Scientist: The target is a bacterial recombinase family protein, possibly just one domain of it.

Target sequence: MADTKSSRVIGYACEDEEIALQVDALRNEGVSIIYMEKNDDLDLRPELDRCLASLTDGDTLIVYGIDRIAKSVRDFITVAVMASGLGASIRSLTQPVDTSGPAGALLVKVLKEVVALEERTLNGPLTERAVS

Starting binder sequence: EEEEEEEEEEEERIERVVELLEQLLEEMAKNKANKVLRRMLRRFIRVIRLRLRRYRRRGGGGGSDIRVIKEYVLDFMPDLLAAILALA

Co-folded model of the target and the binder:
Amino acid sequence: MADTKSSRVIGYACEDEEIALQVDALRNEGVSIIYMEKNDDLDLRPELDRCLASLTDGDTLIVYGIDRIAKSVRDFITVAVMASGLGASIRSLTQPVDTSGPAGALLVKVLKEVVALEERTLNGPLTERAVS
Amino acid sequence: EEEEEEEEEEEERIERVVELLEQLLEEMAKNKANKVLRRMLRRFIRVIRLRLRRYRRRGGGGGSDIRVIKEYVLDFMPDLLAAILALA
Repeated sequence: MADTKSSRVIGYACEDEEIALQVDALRNEGVSIIYMEKNDDLDLRPELDRCLASLTDGDTLIVYGIDRIAKSVRDFITVAVMASGLGASIRSLTQPVDTSGPAGALLVKVLKEVVALEERTLNGPLTERAVS
Repeated sequence: EEEEEEEEEEEERIERVVELLEQLLEEMAKNKANKVLRRMLRRFIRVIRLRLRRYRRRGGGGGSDIRVIKEYVLDFMPDLLAAILALA
């Protein structure tokens, strides 16, 4: 039965000049698997997509640094909210970023509410008028 | 009438954001880390609380006032995350 809560620790790494450092650090954390992005195309990150799609409740996604999973603040918000929605948390090894615990959970809740506030602005009457 | 409902929903969501930020500040204060970030958060919360009080006193008749408050909140979030991410 696959409904048992997972407690996997999952790694995501970018293949760059520091790949050996990333892999070594992730292995020292005891990750079950490392999703390794080999393509440096800024618009296409198939291994990140596969990683996020694999997340289940209780998983922890670990990255060497936030800059390896997000290109911007908005990009990070998207990843963090998606992971949280699947029951997973994100942790960085080189920054004090951890979306688990009481403070992390509150931060994610703030981010969700802010995204919802922004969506209502974008979905105003002028934005939804298909026939004009 | 629909504009009044949208303003009330936006005000309620802004209040919810501020309440969550107050809770976050309390959690961060427990370990006494991140003093600069906590000071920035405290100031931001104070400003928004004062603006909400002014908006509520006027009976919500100034739709532009709630939009200004919303824009201020939305502009703060990238700065908050950048400050968190700048911690080494």

Colleague: Every structure and effect here comes from comparing computed predictions, and none is measured.

Scientist: The first mutant has E8->K in the binder's first helix and A88->Q at its tail. E8 has no steady contact, and A88 grazes the target's P96. True or false: this costs predicted binding.

Colleague: False; predicted binding is retained, and the start remains the working design. Neither new residue holds on to the target, which probably explains the indifference.

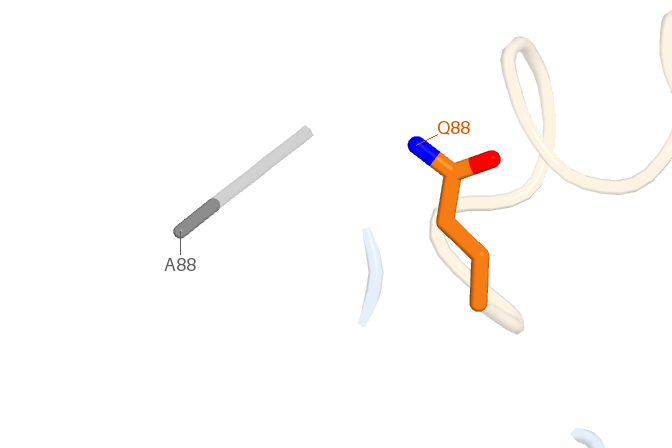
A88->Q, with the old binder laid onto the new pose, the old side chain gray and the new orange; target residues would be blue, but none is near enough. Only one of the repeated predictions is pictured each time, with dashes for its possible hydrogen bonds; only those that persist from model to model count as bonds in the text.

Scientist: Next are L20->I and L24->Q, in the first helix. L20 rests on the target's K109 and V110, and L24 on its A103 and L106. In which direction do they push predicted binding?

Colleague: Sharply downward, with no reliable pose. Isoleucine branches closer to the backbone and glutamine is polar, so either could spoil the fit to this largely nonpolar stretch.

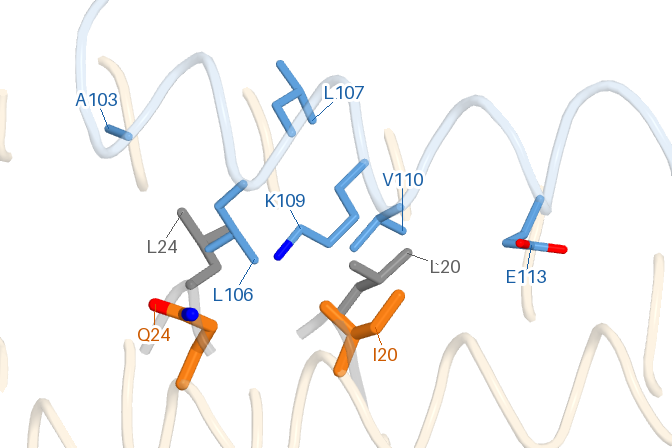
L20->I and L24->Q near the target's A103, L106, K109 and V110.

Scientist: Take E9->I, E27->D and A82->G. E9 forms a salt bridge with the target's R120, E27 lies against its P102, A103 and L106, and A82, in the binder's third helix, has no steady partner. Does the modelled mutant hold on more tightly?

Colleague: Seemingly not; its grip loosens greatly, and its placement is uncertain. Losing a charge, shortening a side chain and putting flexible glycine in a helix could each contribute.

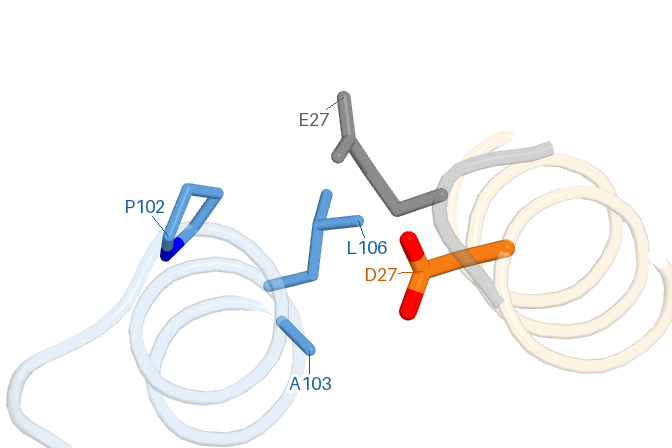
E27->D beside the target's P102, A103 and L106.

Scientist: Now V73->S, L74->Y and A82->G, all in the third helix. The binder's V73 brushes the target's L117, L74 leans on its E118, and A82 is free. True or false: predicted binding suffers.

Colleague: True, a great deal is lost, and no trustworthy pose emerges. Serine and glycine may weaken the helix, or tyrosine may be too bulky.

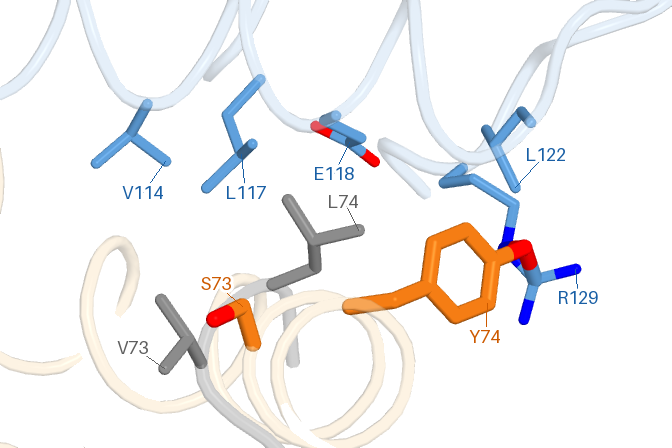
L74->Y and V73->S near the target's V114, L117 and E118.

Scientist: In the same helix, what about I69->L and P78->E? I69 has no lasting contact, and P78 just reaches the target's V73. Which way does predicted binding go?

Colleague: Strongly upward, and this becomes the working design. L69 stays clear of the target, while E78 settles against the target's V73. The binder's L85 gains a backbone hydrogen bond to Q95, though V17 leaves the target's V114. Proline disrupts helical hydrogen bonding, so removing it may help the helix seat itself, but the two edits aren't separated.

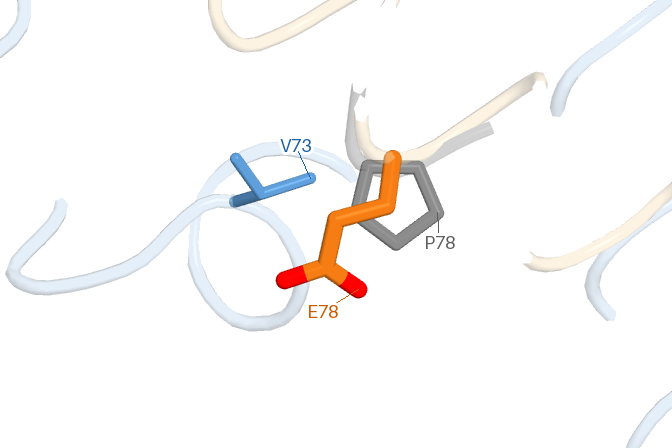
P78->E beside the target's V73.

Scientist: On that background come E6->R, L81->S and A82->T. E6 skims the target's R120 and A82 its V73, while L81 nestles among its V73, F76, I77, L107 and L111. Is the predicted hold tighter?

Colleague: Seemingly not; it is far looser. S81 only grazes the target's V73 and I77, T82 still skims V73, and R6 brings positive charge near R120. The binder's L85 also loses its hydrogen bond. A small polar serine probably leaves the hydrophobic pocket unfilled, and repulsion may add to that.

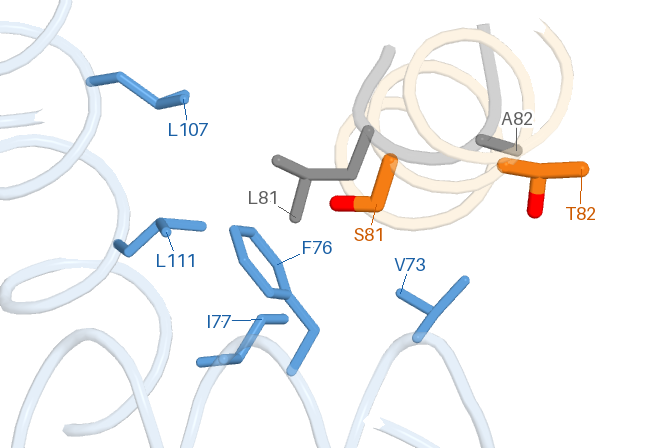
L81->S and A82->T by the target's V73, F76, I77, L107 and L111.

Scientist: Consider R16->Q, R67->P and A88->V. R16 has a salt bridge to the target's E113, while R67 and A88 lightly touch its T121 and T94. True or false: these cost predicted binding.

Colleague: True, binding is expected to drop. Q16 lies against E113 without the charge pairing, and P67 and V88 have no steady contact. The missing bridge or the proline in the third helix could be responsible.

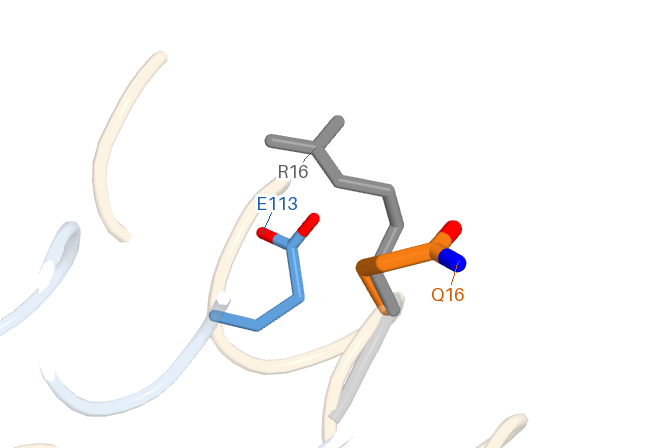
R16->Q beside the target's E113.

Scientist: Then R13->Y, L24->I and A88->P. R13 bridges to the target's E113 and lies along its A116 and L117, close to the like-charged R120. L24 covers A103 and L106, and A88 brushes T94. Where does predicted binding move?

Colleague: Far downward, without a dependable pose. Tyrosine cannot supply arginine's charge, and isoleucine may fit less well than leucine, though the blame can't be assigned.

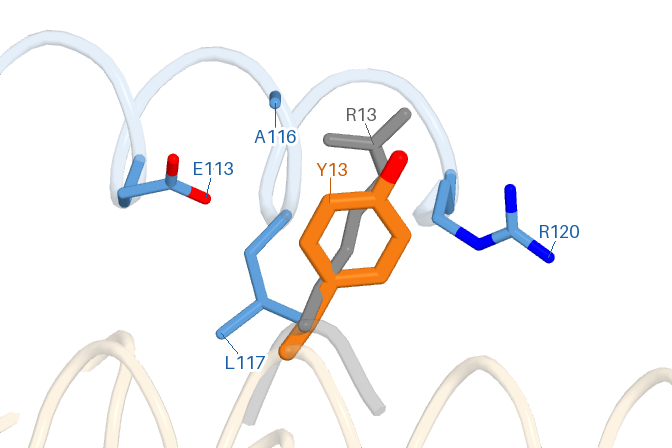
R13->Y near the target's E113, A116, L117 and R120.

Scientist: How about N31->E, L74->V and L81->V? N31, in the first helix, has no steady partner, L74 rests on the target's E118, and L81 occupies the hydrophobic pocket. Does the modelled mutant grip more tightly?

Colleague: Seemingly yes, and it is the new working design. E31 hydrogen-bonds to the backbone of the target's A103, and V74 keeps the E118 contact. V81 retains the pocket contacts except L107, which the binder's L24 now reaches. L85 picks up the target's F76, while E78 eases off its V73. The new bond may anchor the first helix, and smaller nonpolar residues may let the third settle differently.

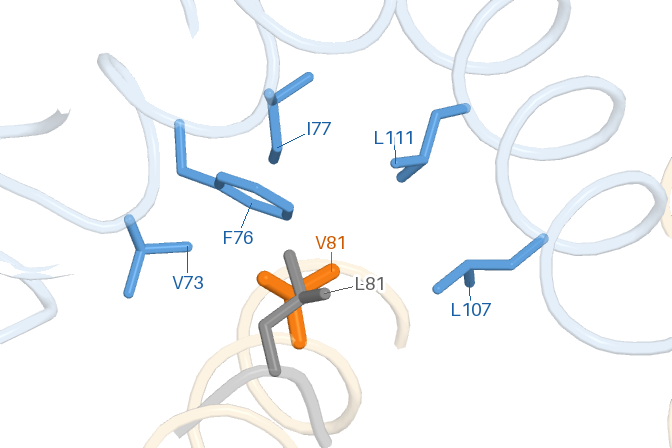
L81->V among the target's V73, F76, I77, L107 and L111.

Scientist: Next, R13->K and L20->F. R13 pairs with the target's E113 and lines its A116 and L117, while L20 sits on K109 and V110. True or false: predicted binding falls.

Colleague: True, and steeply, leaving the pose unresolved. Lysine keeps the charge but lacks arginine's reach and flat head group, and phenylalanine may crowd the interface. Either might explain it.

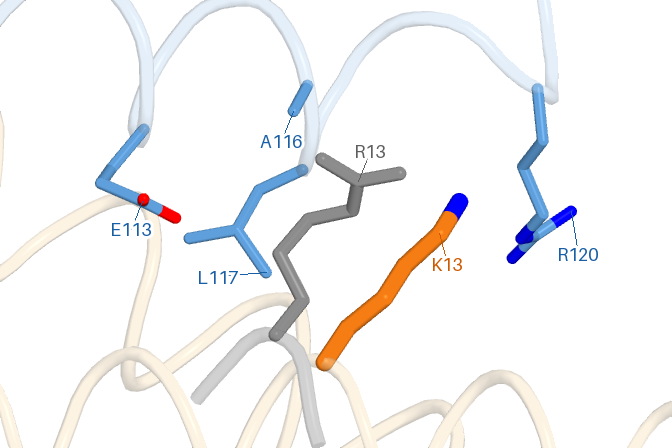
R13->K near the target's E113, A116, L117 and R120.

Scientist: Now R16->H, L21->K and V81->L. R16 bridges to the target's E113, L21 touches its V110, and V81 contacts its V73, F76, I77 and L111. In which direction is binding expected to shift?

Colleague: Downward, by a lot. All three keep those neighbours, but H16 forms no salt bridge. The binder's R13 loses its bridge too, and shifts from the target's A116 toward R120. Leucine served at 81 earlier, so I suspect the lost bridges or the lysine charge against nonpolar V110.

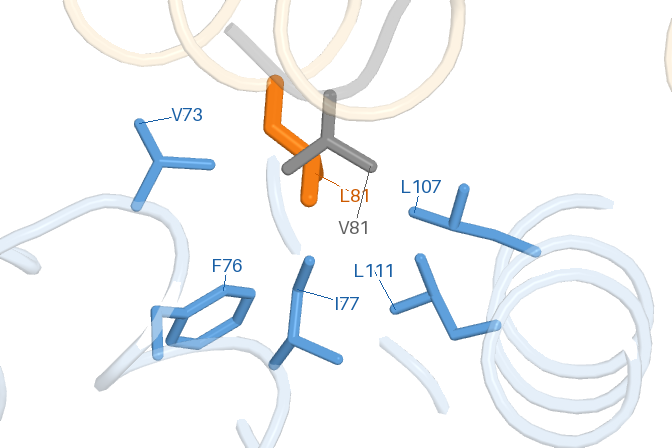
V81->L among the target's V73, F76, I77, L107 and L111.

Scientist: Take E78->Y and I84->M, in the third helix. E78 now only grazes the target's V73, and I84 its P96, V97 and L107. Is the modelled grip tighter?

Colleague: Seemingly not; it stays similar, so the working design stands. Y78 spreads over the target's V73, R74, I77 and E118, hydrogen-bonding to the last, and M84 meets L107. The binder's V74 gains V114 and L117, but V81 loses I77 and L111. The gains and losses may cancel.

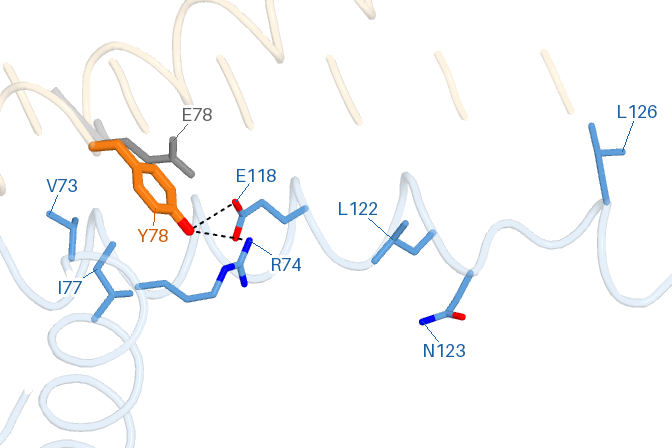
E78->Y near the target's V73, R74, I77 and E118.

Scientist: Suppose I84->M comes with E10->S instead. I84 has those same light contacts, and E10, in the first helix, skims the target's L117. True or false: this costs predicted binding.

Colleague: False; predicted binding is retained, and neither edit is kept. S10 still skims L117, and M84 again rests on L107. Both positions appear to have some latitude.

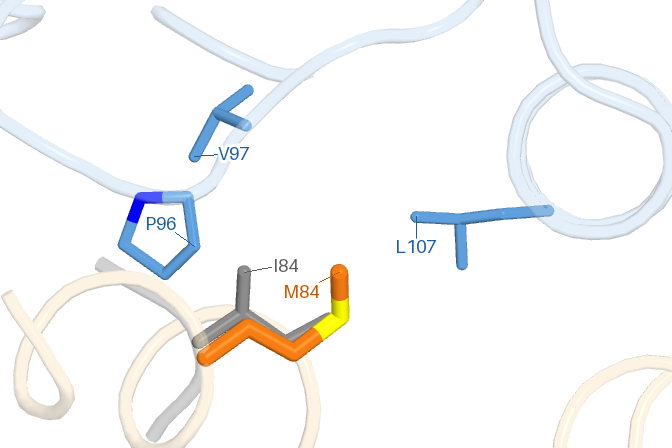
I84->M near the target's P96, V97 and L107.

Scientist: Then A29->I in the first helix, with L87->T and A88->Q in the tail. A29 has no steady contact, L87 lies on the target's P96, and A88 brushes its T94 and Q95. Which way do they push predicted binding?

Colleague: Upward, and all three join the working design. I29 has no partner, T87 stays on P96, and Q88 brushes T94. These contacts don't explain the gain, and A88->Q brought no evident benefit alongside E8->K.

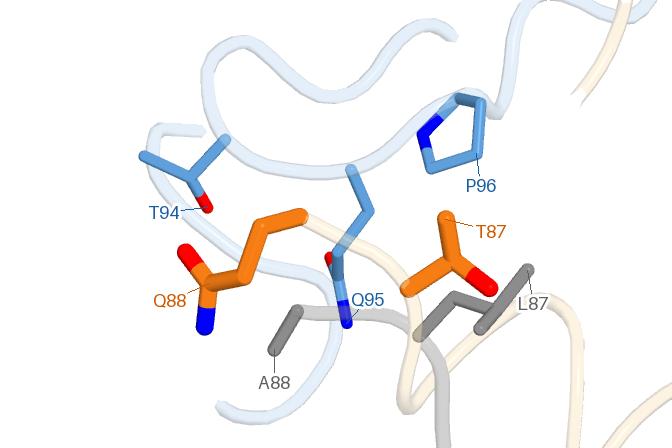
L87->T and A88->Q by the target's T94, Q95 and P96.

Scientist: What of E2->A, L20->I and M77->W? E2 is away from the interface, L20 covers the target's K109 and V110, and M77, in the third helix, its V110 and V114. Does the mutant hold more tightly in the prediction?

Colleague: Seemingly not; it holds far less well. A2 stays free and I20 adds L106, but W77 moves to the target's V73 and L111. The binder's E31 loses its hydrogen bond, V81 leaves F76, and E78 loses a salt bridge it has in the working design, to the target's R74. The large ring may displace the helices, though I20 is also suspect.

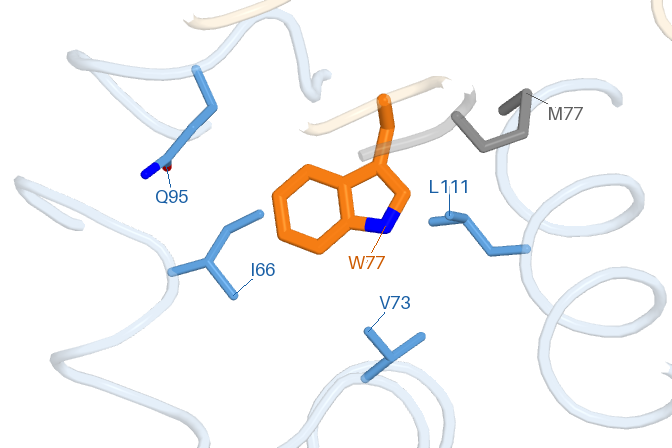
M77->W near the target's I66, V73, Q95 and L111, with the old binder laid onto the new pose.

Scientist: Next come E2->D, E78->Q and L85->Q. E2 is free, and E78 pairs with the target's R74 while sitting near its like-charged E118. L85, late in the third helix, contacts I66 and F76 and makes the backbone bond to Q95. True or false: predicted binding declines.

Colleague: True, much of it is lost. D2 remains free, Q78 trades the bridge for contact with the target's V73, and Q85 keeps only I66. The binder's V81 also leaves L111. Since uncharged tyrosine was tolerated at 78, a polar residue on the hydrophobic patch at 85 is the likelier cause.

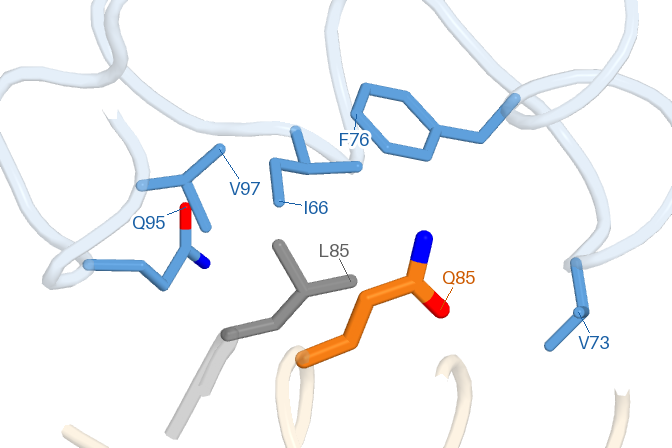
L85->Q near the target's I66, V73, F76, Q95 and V97.

Scientist: Consider R13->I, L24->I and V73->M. R13 engages the target's E113, A116 and L117, and L24 its A103, L106 and L107. The binder's V73 now has no steady contact. Where does predicted binding go?

Colleague: A long way down. M73 reaches the target's L117, but I13 gives up the salt bridge and A116, and I24 gives up A103. The binder's E27 leaves L106, V81 leaves L111, and E31's hydrogen bond disappears. The isoleucines may unseat the first helix.

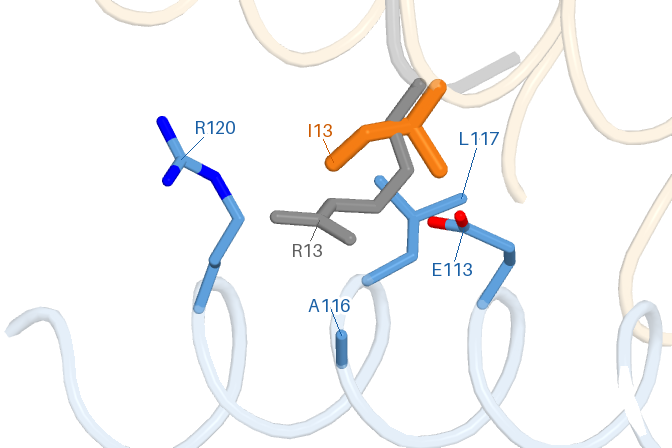
R13->I near the target's E113, A116, L117 and R120.

Scientist: Now I14->V and L24->E, in the first helix. I14 rests on the target's L117, and L24 on its A103, L106 and L107. Is the expected hold any tighter?

Colleague: Seemingly not; it slackens greatly. V14 hardly reaches L117. E24 keeps L106 and forms a salt bridge with the target's K109, but abandons A103 and L107. The binder's R13 leaves A116, and E31 loses its hydrogen bond. The new charge pair apparently cannot replace the nonpolar packing.

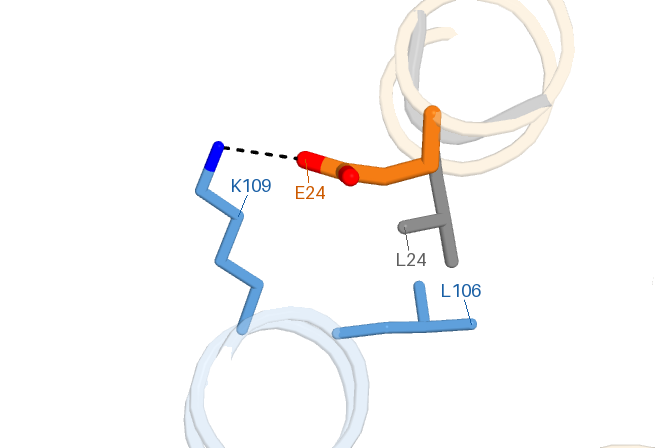
L24->E beside the target's L106 and K109, with the old binder laid onto the new pose.

Scientist: Take V17->I, Q23->E and E78->L. In the first helix, V17 touches the target's E113 and Q23 its L106, while E78 bridges to its R74, near E118. True or false: these cost predicted binding.

Colleague: False; predicted binding holds steady, and the working design is unchanged. I17 adds the target's V114, E23 stays on L106, and L78 lies against R74, while the binder's V81 loses L111. The bridge from 78 looks dispensable, perhaps because repulsion from E118 goes with it.

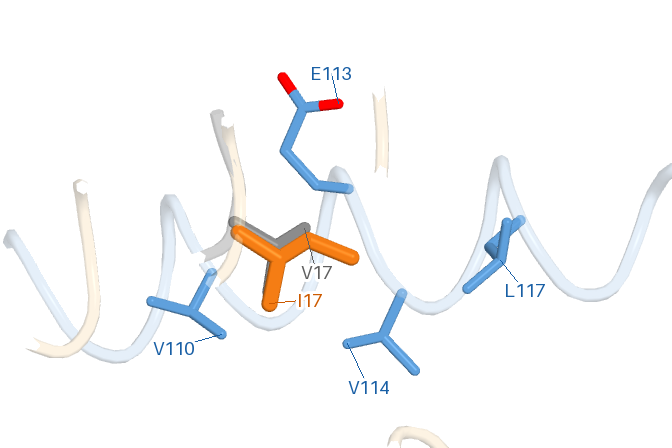
V17->I near the target's V110, E113, V114 and L117.

Scientist: Which design comes out best overall?

Colleague: The one carrying A29->I, N31->E, I69->L, L74->V, P78->E, L81->V, L87->T and A88->Q. It has a confidently modelled interface and is predicted to bind far better than the start.

Its sequence is: EEEEEEEEEEEERIERVVELLEQLLEEMIKEKANKVLRRMLRRFIRVIRLRLRRYRRRGGGGGSDIRVLKEYVVDFMEDLVAAILATQ

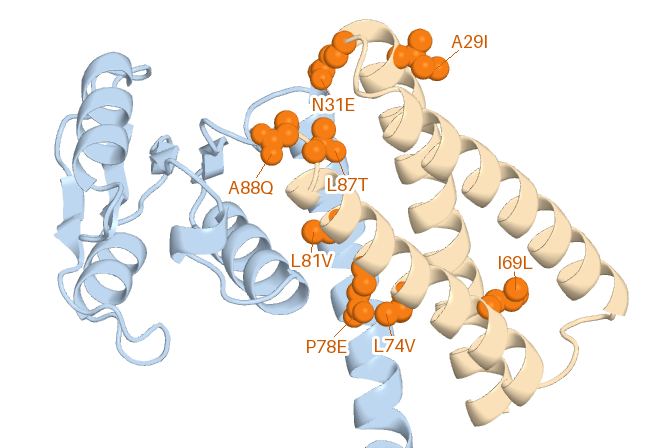
The final complex, with the target pale blue, the binder pale orange and the side chains that differ from the start as orange spheres.

Scientist: So what does this target want from a binder?

Colleague: The predictions favor two helices with a nonpolar centre and polar contacts around it, though grouped edits leave individual contributions uncertain. On the binder's first helix, they favor leucines at 20, 21 and 24 over the target's stretch from A103 to V110, and isoleucine at 14 against its L117. Arginines at 13 and 16 pair with the target's E113, while glutamates at 9, 27 and 31 meet its R120, its P102 region and its A103 backbone.

On the third helix, they favor flexible methionine at 77 against the target's V110 and V114, valine or leucine at 81 in the pocket by its F76 and L111, and leucine at 85 on its I66 and F76. Position 78 accepts glutamate, tyrosine or leucine, and 84 takes isoleucine or methionine.

The predictions argue against polar side chains at binder positions 21, 24, 81 and 85, large rings at 20 and 77, and replacing either arginine. Even swapping leucine for isoleucine at 20 or 24 looks risky, as does putting proline or glycine in the third helix.